Engineer: The target is a bacterial lipocalin-like domain-containing protein, with this sequence: MTRSFTLLLLVLGACTGDPYKDDSTTDDTNTTDDTNTTDDTNTDDTDDSGTASKLIGSWLSEGENLSPLFAGSFFKYVSVSAVFVADGTYDVQAVDQAGSTYDLTGTYTIDETTTPASILLNQATPNVVTAEGIYEVDDADLLTYEVVQTDPNPYSFVAPTPETGFGSTSGPGLNPGDNVQKYVRQ

The starting minibinder is: QNLSDRQFDDQMRRMREALENADDPYSVLVKILAFFLVFPFFSDEQMERFERFFERFERIFERRQQQ

Folding the sequences together gives this model.
């Protein structure tokens, strides 16, 4: 996938137009210079080896459960629903104030050996991208969920990991916690 | 399923209005771009049209910064 955000490059251009800003000590929070080439969620198998994940099922996020990005969106979204199927497919739908729907579909894999668990999404529609992050379902069936597109990742967004925890998605335009979503089982 | 042309045009209109009404359009633009990495619902073709829209807005923004 080609880099599609010329304008975002210009936003980062305050950092890219001057290759010698290293003297300003803006060197880096990104000690992890990697391009997150791994999807290693501990290489745990996500097969159906007998214990179904609590993630499987239908979920709704609305009201105070919407992430700050959705709640503060200029697009005026009012709800997000997600379905995770035991066969490894998912469907996520956002609904705006006018009732229009916006759907993402694809496949997913998970690693529940950590808490929070990790998840990798291979989105197939409307475009092919990879997203990754973390989730946790509590004893009251509240799903906390935080994922971000990482491939293509032309703007160096960093996904949350089990180690960095919820609220830790980072990248241009994001404040800590902006990307945390909460869902109620349906 | 891809966004319909009507849904896409409506999203573009909402974005334009937000940028035109913002005290700091740059910060709004960065949040919009971050949102698309959290919820990427545009097709490749729609992303190209989206990019052209923002290129035009960026030129307008640069001119205002020089005044």
């Amino acid at each position: 996938m080609t880099r599609s955000f010329t304008l975002l490059l210009l936003v980062l251009g305050a950092c890219t137009g001057d290759p010698y800003k290293d003297d300003s000590t803006t060197d880096d929070t990104n000690t992890t210079d990697d391009t997150n080439t791994t999807d290693d969620t501990n290489t745990d198998d996500t097969d159906d080896s007998g214990t179904a994940s609590k993630l499987i099922g239908s979920w709704l996020s609305e009201g105070e459960n919407l992430s700050p990005l959705f709640a503060g969106s200029f697009f005026k979204y009012v709800s997000v629903s997600a379905v995770f199927v035991a066969d490894g497919t998912y469907d996520v739908q956002a609904v705006d104030q006018a009732g229009s729907t916006y759907d993402l579909t694809g496949t997913y894999t998970i690693d529940e050996t950590t808490t929070p668990a990790s998840i990798l999404l291979n989105q197939a529609t409307p475009n092919v991208v990879t997203a990754e992050g973390i989730y946790e379902v509590d004893d009251a069936d509240l799903l906390t969920y935080e994922v971000v597109q990482t491939d293509p990742n032309p703007y160096s967004f960093v996904a949350p990991t089990p180690e960095t925890g919820f609220g830790s998605t980072s990248g241009p335009g994001l404040n800590p916690g902006d990307n945390v979503q909460k869902y109620v089982r349906q | 399923q891809n966004l319909s042309d009507r849904q896409f045009d409506d999203q573009m209109r909402r974005m334009r209005e937000a940028l035109e009404n913002a005290d700091d359009p740059y910060s709004v633009l960065v949040k919009i771009l971050a949102f698309f990495l959290v919820f990427p619902f545009f097709s490749d073709e729609q992303m190209e049209r989206f990019e052209r829209f923002f290129e035009r807005f960026e030129r307008i923004f640069e001119r205002r910064q020089q005044q």

Analyst: All structures and outcomes here are computed predictions, and none is confirmed by experiment.

Engineer: What happens with binder Phe41 to Leu?

Analyst: It is predicted to be tolerated, with binding about the same, so the baseline stays. Leucine rests against target Tyr102 just as this loop's phenylalanine does, which suggests the contact needs no aromatic ring. Binder Pro40 also picks up target Val129 and Gln149, without apparent benefit.

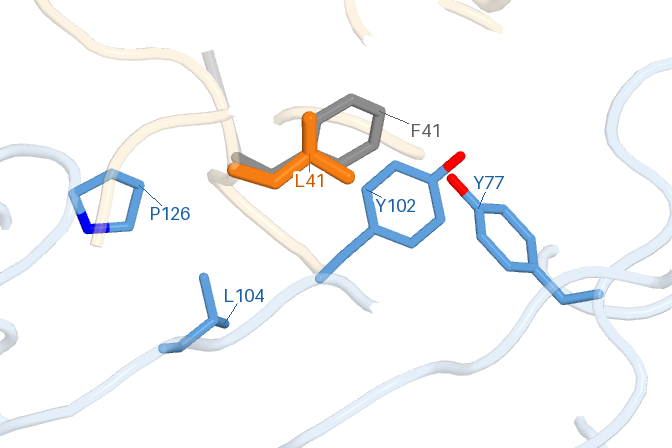
Phe41 to Leu near target Tyr102, with the old side chain gray, the new one orange and target residues blue. Only one of the repeated predictions is pictured each time, with dashes for its possible hydrogen bonds; the text counts only contacts that most of the models share.

Engineer: And Val30 to Leu, in the binder's second helix?

Analyst: That is predicted to bind better, and it becomes the baseline. Valine lies against target Pro172 and Gly173, while leucine keeps only Pro172. The longer side chain may fit the proline ring more snugly, though the contacts alone don't explain the gain.

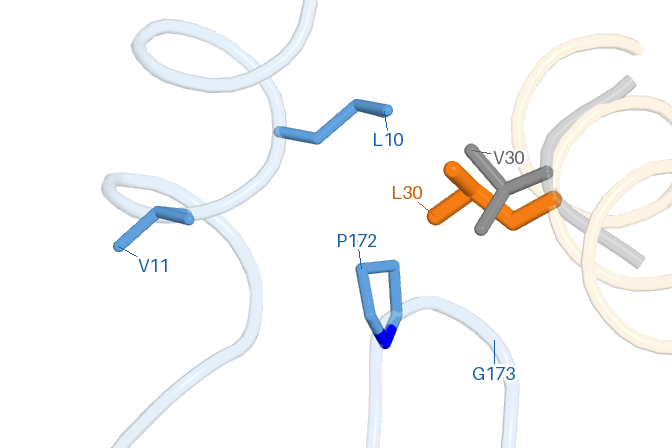
Val30 to Leu beside target Pro172 and Gly173.

Engineer: With Leu30 in place, what about Phe41 to Tyr?

Analyst: The mutation is predicted to be very damaging, and it is dropped. The contact with target Tyr102 gives way to a complex with no reliable arrangement. Since leucine is tolerated here, the likely trouble is the added hydroxyl, which may lack room or a hydrogen-bonding partner.

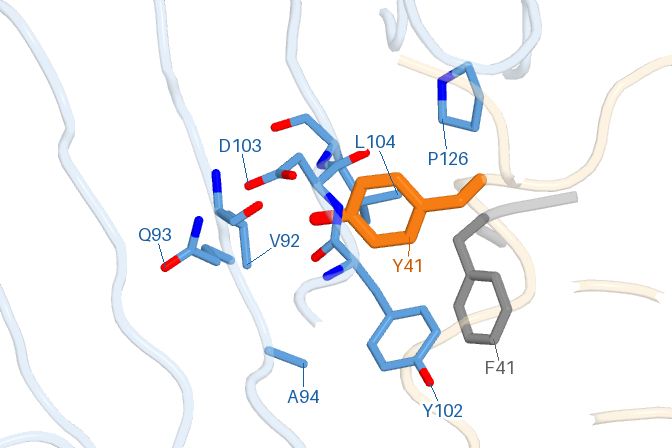
Phe41 to Tyr, laid onto the earlier design's pose, near target Tyr102 and Leu104.

Engineer: How does binder Val38 to Ala fare?

Analyst: It is predicted to weaken binding, so valine stays. From the second helix, valine sits against target Leu69 and Asn179, whereas alanine only grazes those two, Val147 and Val148. Neighboring binder Phe39 also loses target Val92 and Ala94, while gaining Gln181. Removing two methyl groups probably leaves the site underfilled.

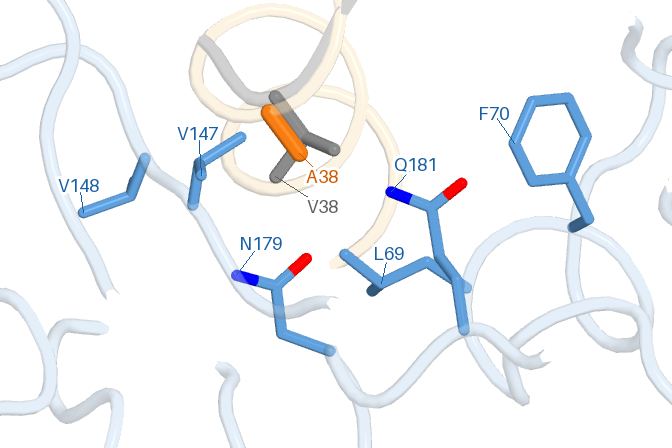
Val38 to Ala among target Leu69, Val147, Val148 and Asn179.

Engineer: What does binder Leu30 to Met do?

Analyst: Binding is predicted to be essentially unchanged, and Leu30 remains. Methionine only brushes target Pro172 and Gly173, where leucine sits firmly on the proline. Close packing there may therefore matter less than having a longer nonpolar side chain.

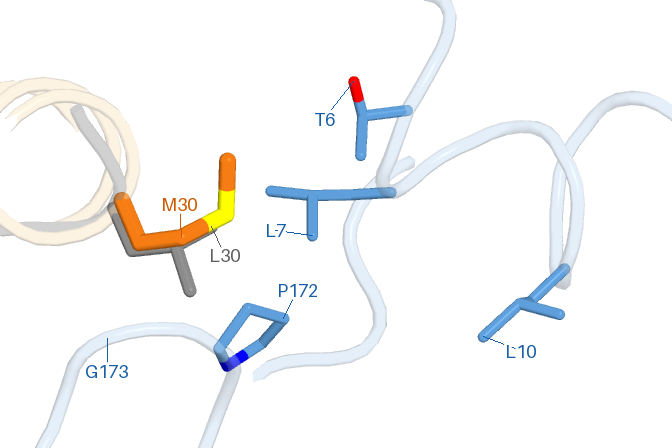
Leu30 to Met near target Pro172 and Gly173.

Engineer: What about Ala34 to Val, also in the binder's second helix?

Analyst: This candidate is predicted to bind far worse and is set aside. Alanine's methyl nestles against target Phe157 and Leu174, but valine yields no dependable binding geometry. The helix may approach the target too closely here to accommodate a branched side chain.

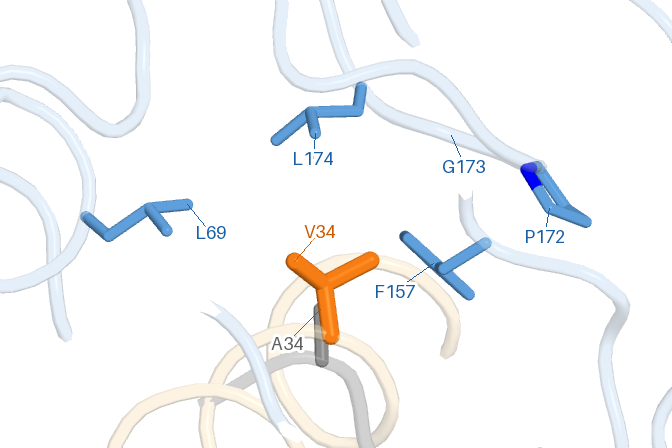
Ala34 to Val beside target Phe157 and Leu174.

Engineer: And binder Ala34 to Met?

Analyst: It is predicted to weaken binding severely, so alanine stays. Again the fit against target Phe157 and Leu174 is replaced by an uncertain placement. Methionine is unbranched and flexible, which points to size rather than branching alone.

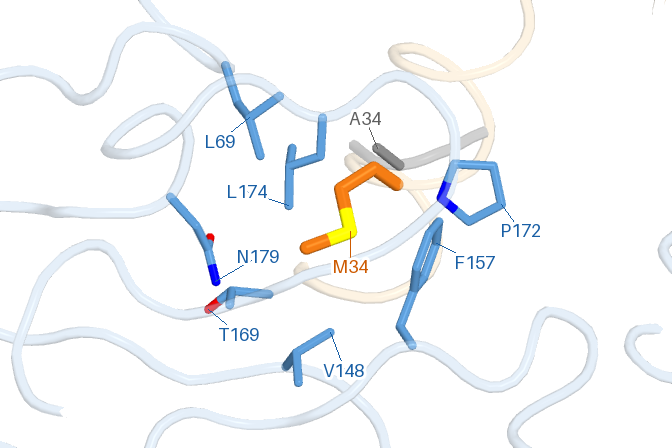
Ala34 to Met among target Leu69, Phe157 and Leu174.

Engineer: How about binder Val38 to His?

Analyst: Histidine is predicted to be highly damaging and is not kept. Valine's packing with target Leu69 and Asn179 has no trustworthy counterpart, because the binder's position becomes unclear. Taken with the alanine result, this suggests a site suited to a medium nonpolar group, where a polar ring fits poorly.

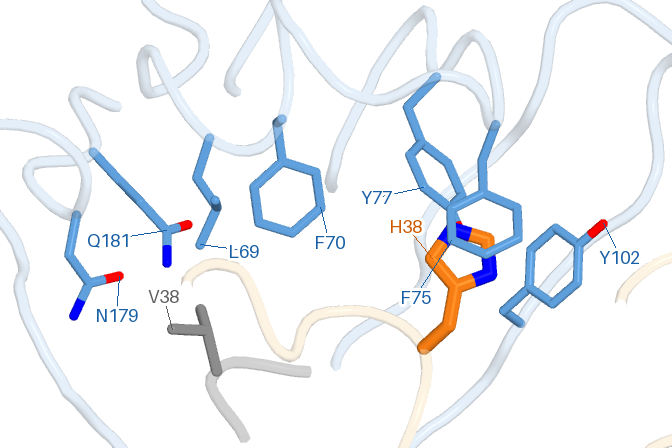
Val38 to His, laid onto the earlier design's pose, near target Leu69, Phe70 and Asn179.

Engineer: What comes of Phe42 to Ile, in the binder's loop?

Analyst: It is predicted to strengthen binding and joins Leu30 in the baseline. Both residues hydrogen-bond to target Asn127 through their backbone. Elsewhere, binder Asn2 gains target Pro126, binder Pro40 gains target Val129 and Gln149, and binder Phe35 loses target Phe75. Isoleucine may subtly reshape the loop, but those Pro40 contacts also appear with Leu41 without helping, so the cause is uncertain.

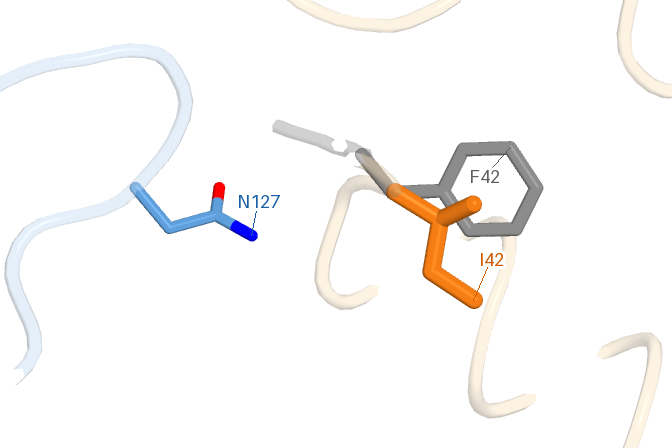
Phe42 to Ile beside target Asn127.

Engineer: And its neighbor, Ser43 to Thr?

Analyst: The change is predicted to be neutral, leaving the baseline as it is. Serine scarcely reaches target Asn127, and threonine makes no consistent contact, so this side chain seems peripheral. Binder Phe35 regains target Phe75, to no evident effect.

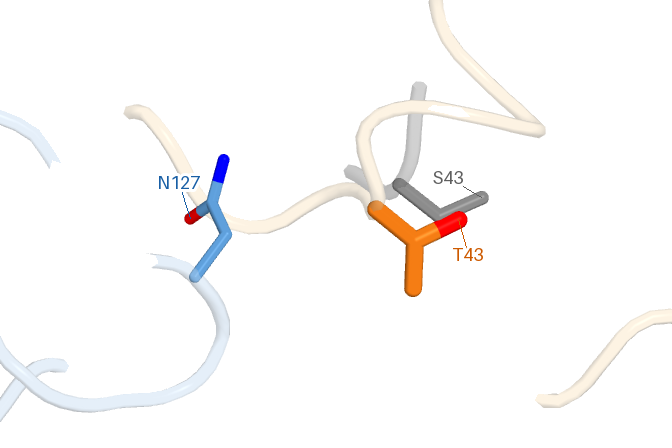
Ser43 to Thr near target Asn127.

Engineer: What about binder Phe39 to Tyr?

Analyst: Much worse binding is predicted, and phenylalanine is retained. From the loop after the second helix, its ring sits among target Phe70, Ala94, Tyr102 and Leu104. With tyrosine, no convincing complex emerges. A hydroxyl in that largely nonpolar pocket would plausibly crowd it, or give up water without finding a new partner.

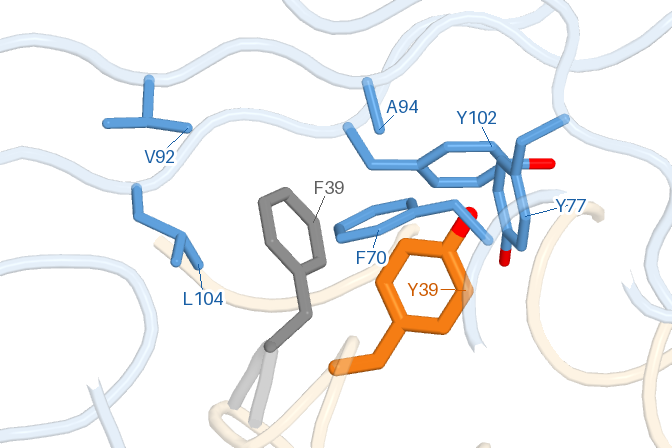
Phe39 to Tyr, laid onto the earlier design's pose, among target Phe70, Ala94, Tyr102 and Leu104.

Engineer: How does binder Ala34 to Thr turn out?

Analyst: It is predicted to be strongly damaging, so Ala34 stays. The binder has no well-defined placement once threonine replaces the methyl facing target Phe157 and Leu174. Valine, methionine and threonine differ in shape and polarity but all exceed alanine in size, making lack of space the simplest inference.

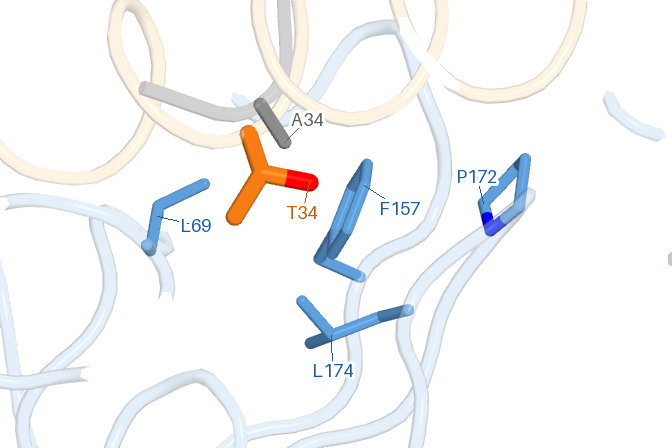
Ala34 to Thr beside target Phe157 and Leu174.

Engineer: What happens with Phe35 to Glu, in the binder's second helix?

Analyst: Glutamate is predicted to be advantageous and enters the baseline. Phenylalanine lies against target Leu69, Phe70 and Tyr77. Glutamate keeps Leu69, meets Ser73 and Phe74, and hydrogen-bonds to the backbone of Phe74 and Phe75. Its carboxylate probably accepts bonds from that target loop's amide groups, which a phenyl ring cannot do in the same way.

Binder Ala34 also gains target Leu69. Binder Arg14 bonds to the backbone of target Phe74, though it comes near the like charge of target Lys76.

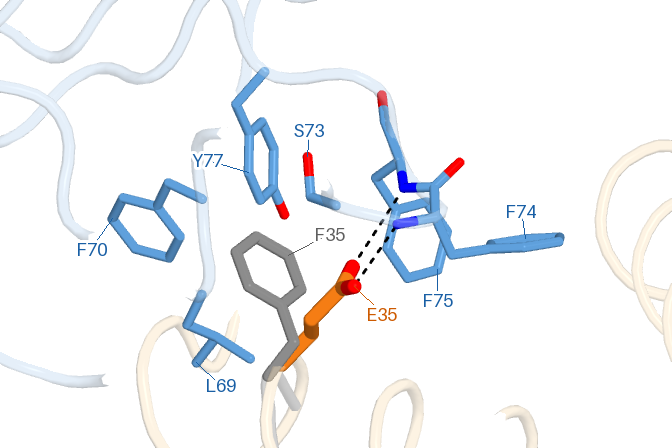
Phe35 to Glu near target Leu69, Ser73, Phe74 and Phe75.

Engineer: With Glu35 in place, what about binder Lys31 to Met?

Analyst: That is predicted to weaken binding sharply and is discarded. One helical turn from Glu35, lysine lies along target Leu69 and hydrogen-bonds to the backbone of target Gly72. Methionine only skims target Phe74, and the binder shifts. Binder Glu35 loses its bond to target Phe75, while binder Arg14 moves away from target Lys76. Lysine's amino group, which methionine lacks, probably helps anchor the helix.

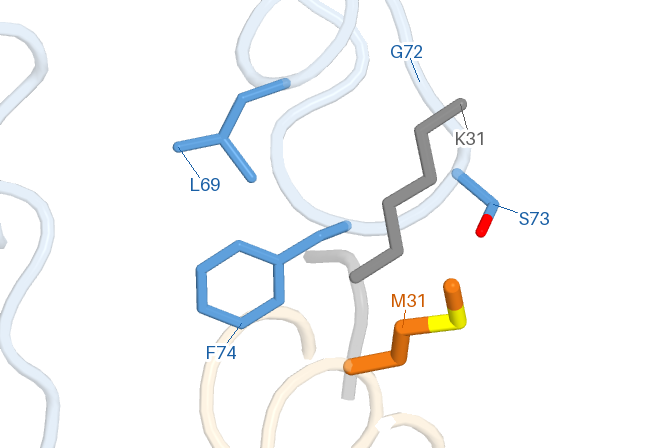
Lys31 to Met near target Leu69, Gly72 and Phe74.

Engineer: And Pro40 to Leu, in the binder's loop?

Analyst: The candidate is predicted to bind much worse, so proline remains. It fits against target Val129 and Gln149, and its backbone hydrogen-bonds to target Gln123. Leucine leaves the docking unresolved. Proline's ring may hold the loop in shape for binder Phe39 and Phe41, or leucine may simply be too bulky.

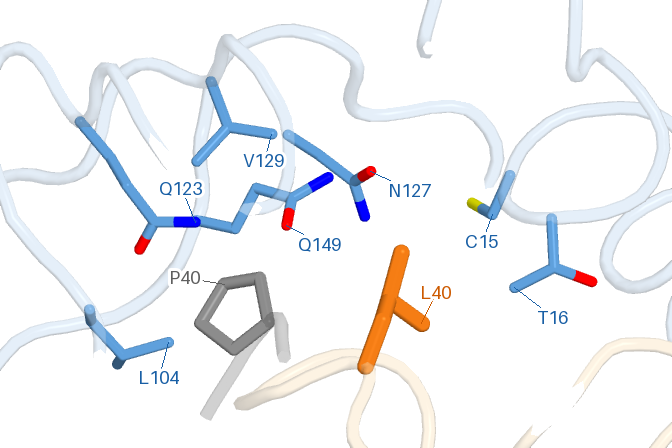
Pro40 to Leu among target Gln123, Val129 and Gln149.

Engineer: What does Met15 to Leu do in the binder's first helix?

Analyst: It is predicted to be tolerated, with little difference in binding, and the baseline keeps methionine. Either nonpolar side chain covers target Phe74. Binder Pro40 gains target Leu104, while binder Glu35 loses its bond to target Phe75. Losing that bond alone is therefore unlikely to explain the large penalty with Met31.

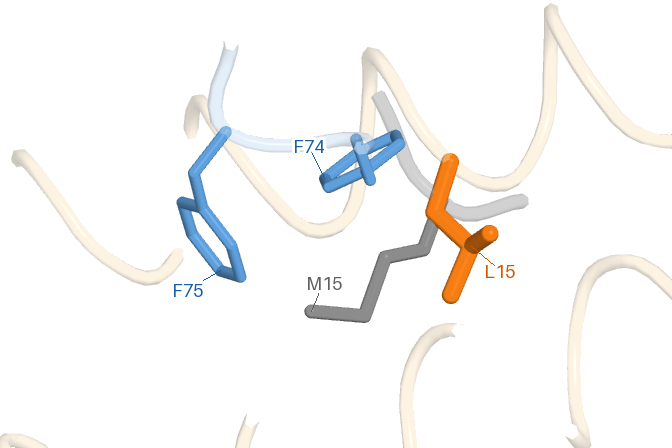
Met15 to Leu beside target Phe74 and Phe75.

Engineer: How about Gln1 to Ser, at the binder's N-terminus?

Analyst: Serine is predicted to bind better and is carried forward. Glutamine only grazes target Thr125, and serine has no lasting contact, so the benefit looks indirect. Binder Asn2 trades target Pro126 for Tyr102 and a hydrogen bond to the backbone of Asp103. Binder Asp44 gains a bond to target Asn127, while binder Ala34 loses target Leu69. A smaller first residue may let the terminus settle against the target's strand.

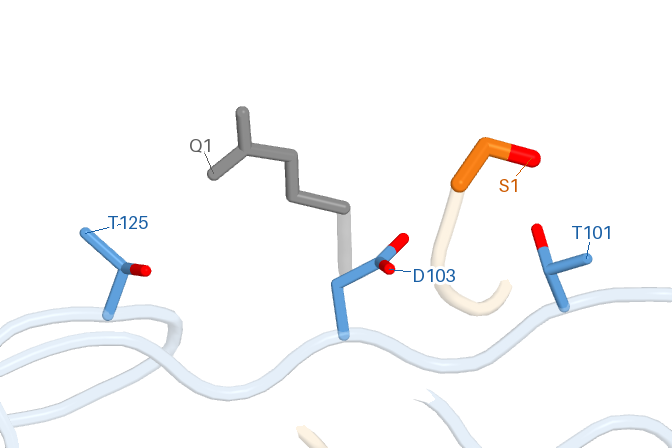
Gln1 to Ser near target Thr101, Asp103 and Thr125.

Engineer: Which design comes out best overall?

Analyst: The one combining Gln1 to Ser, Val30 to Leu, Phe35 to Glu and Phe42 to Ile. It is predicted to bind far better than the starting design, with a confidently modelled interface.

Its sequence is: SNLSDRQFDDQMRRMREALENADDPYSVLLKILAEFLVFPFISDEQMERFERFFERFERIFERRQQQ

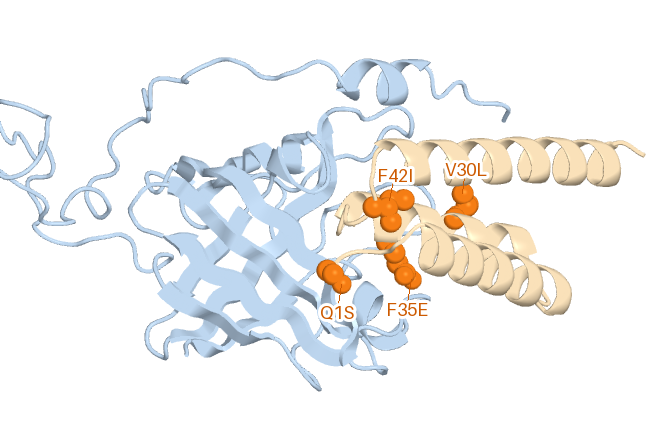
The whole final complex, with the target pale blue, the binder pale orange and side chains that differ from the start as orange spheres.

Engineer: What does this target want from a binder?

Analyst: The predictions favor an interface carried by the binder's second helix and the loop after it. They favor a small Ala34 against target Phe157 and Leu174, a medium nonpolar Val38 against target Leu69, and Phe39 in the pocket lined by target Phe70, Val92, Ala94, Tyr102 and Leu104. Proline suits binder position 40, and phenylalanine or leucine suits position 41, against target Tyr102.

Along the target loop from Gly72 to Phe75, they favor side chains that hydrogen-bond to backbone, namely binder Lys31 and Glu35. Methionine or leucine serves at binder positions 15 and 30. Ile42 and Ser1 are favored too, apparently through indirect effects.

In the binder, the predictions argue against enlarging Ala34, shrinking Val38 or making it histidine, adding a hydroxyl to Phe39 or Phe41, replacing Pro40 with leucine, and removing the amino group of Lys31.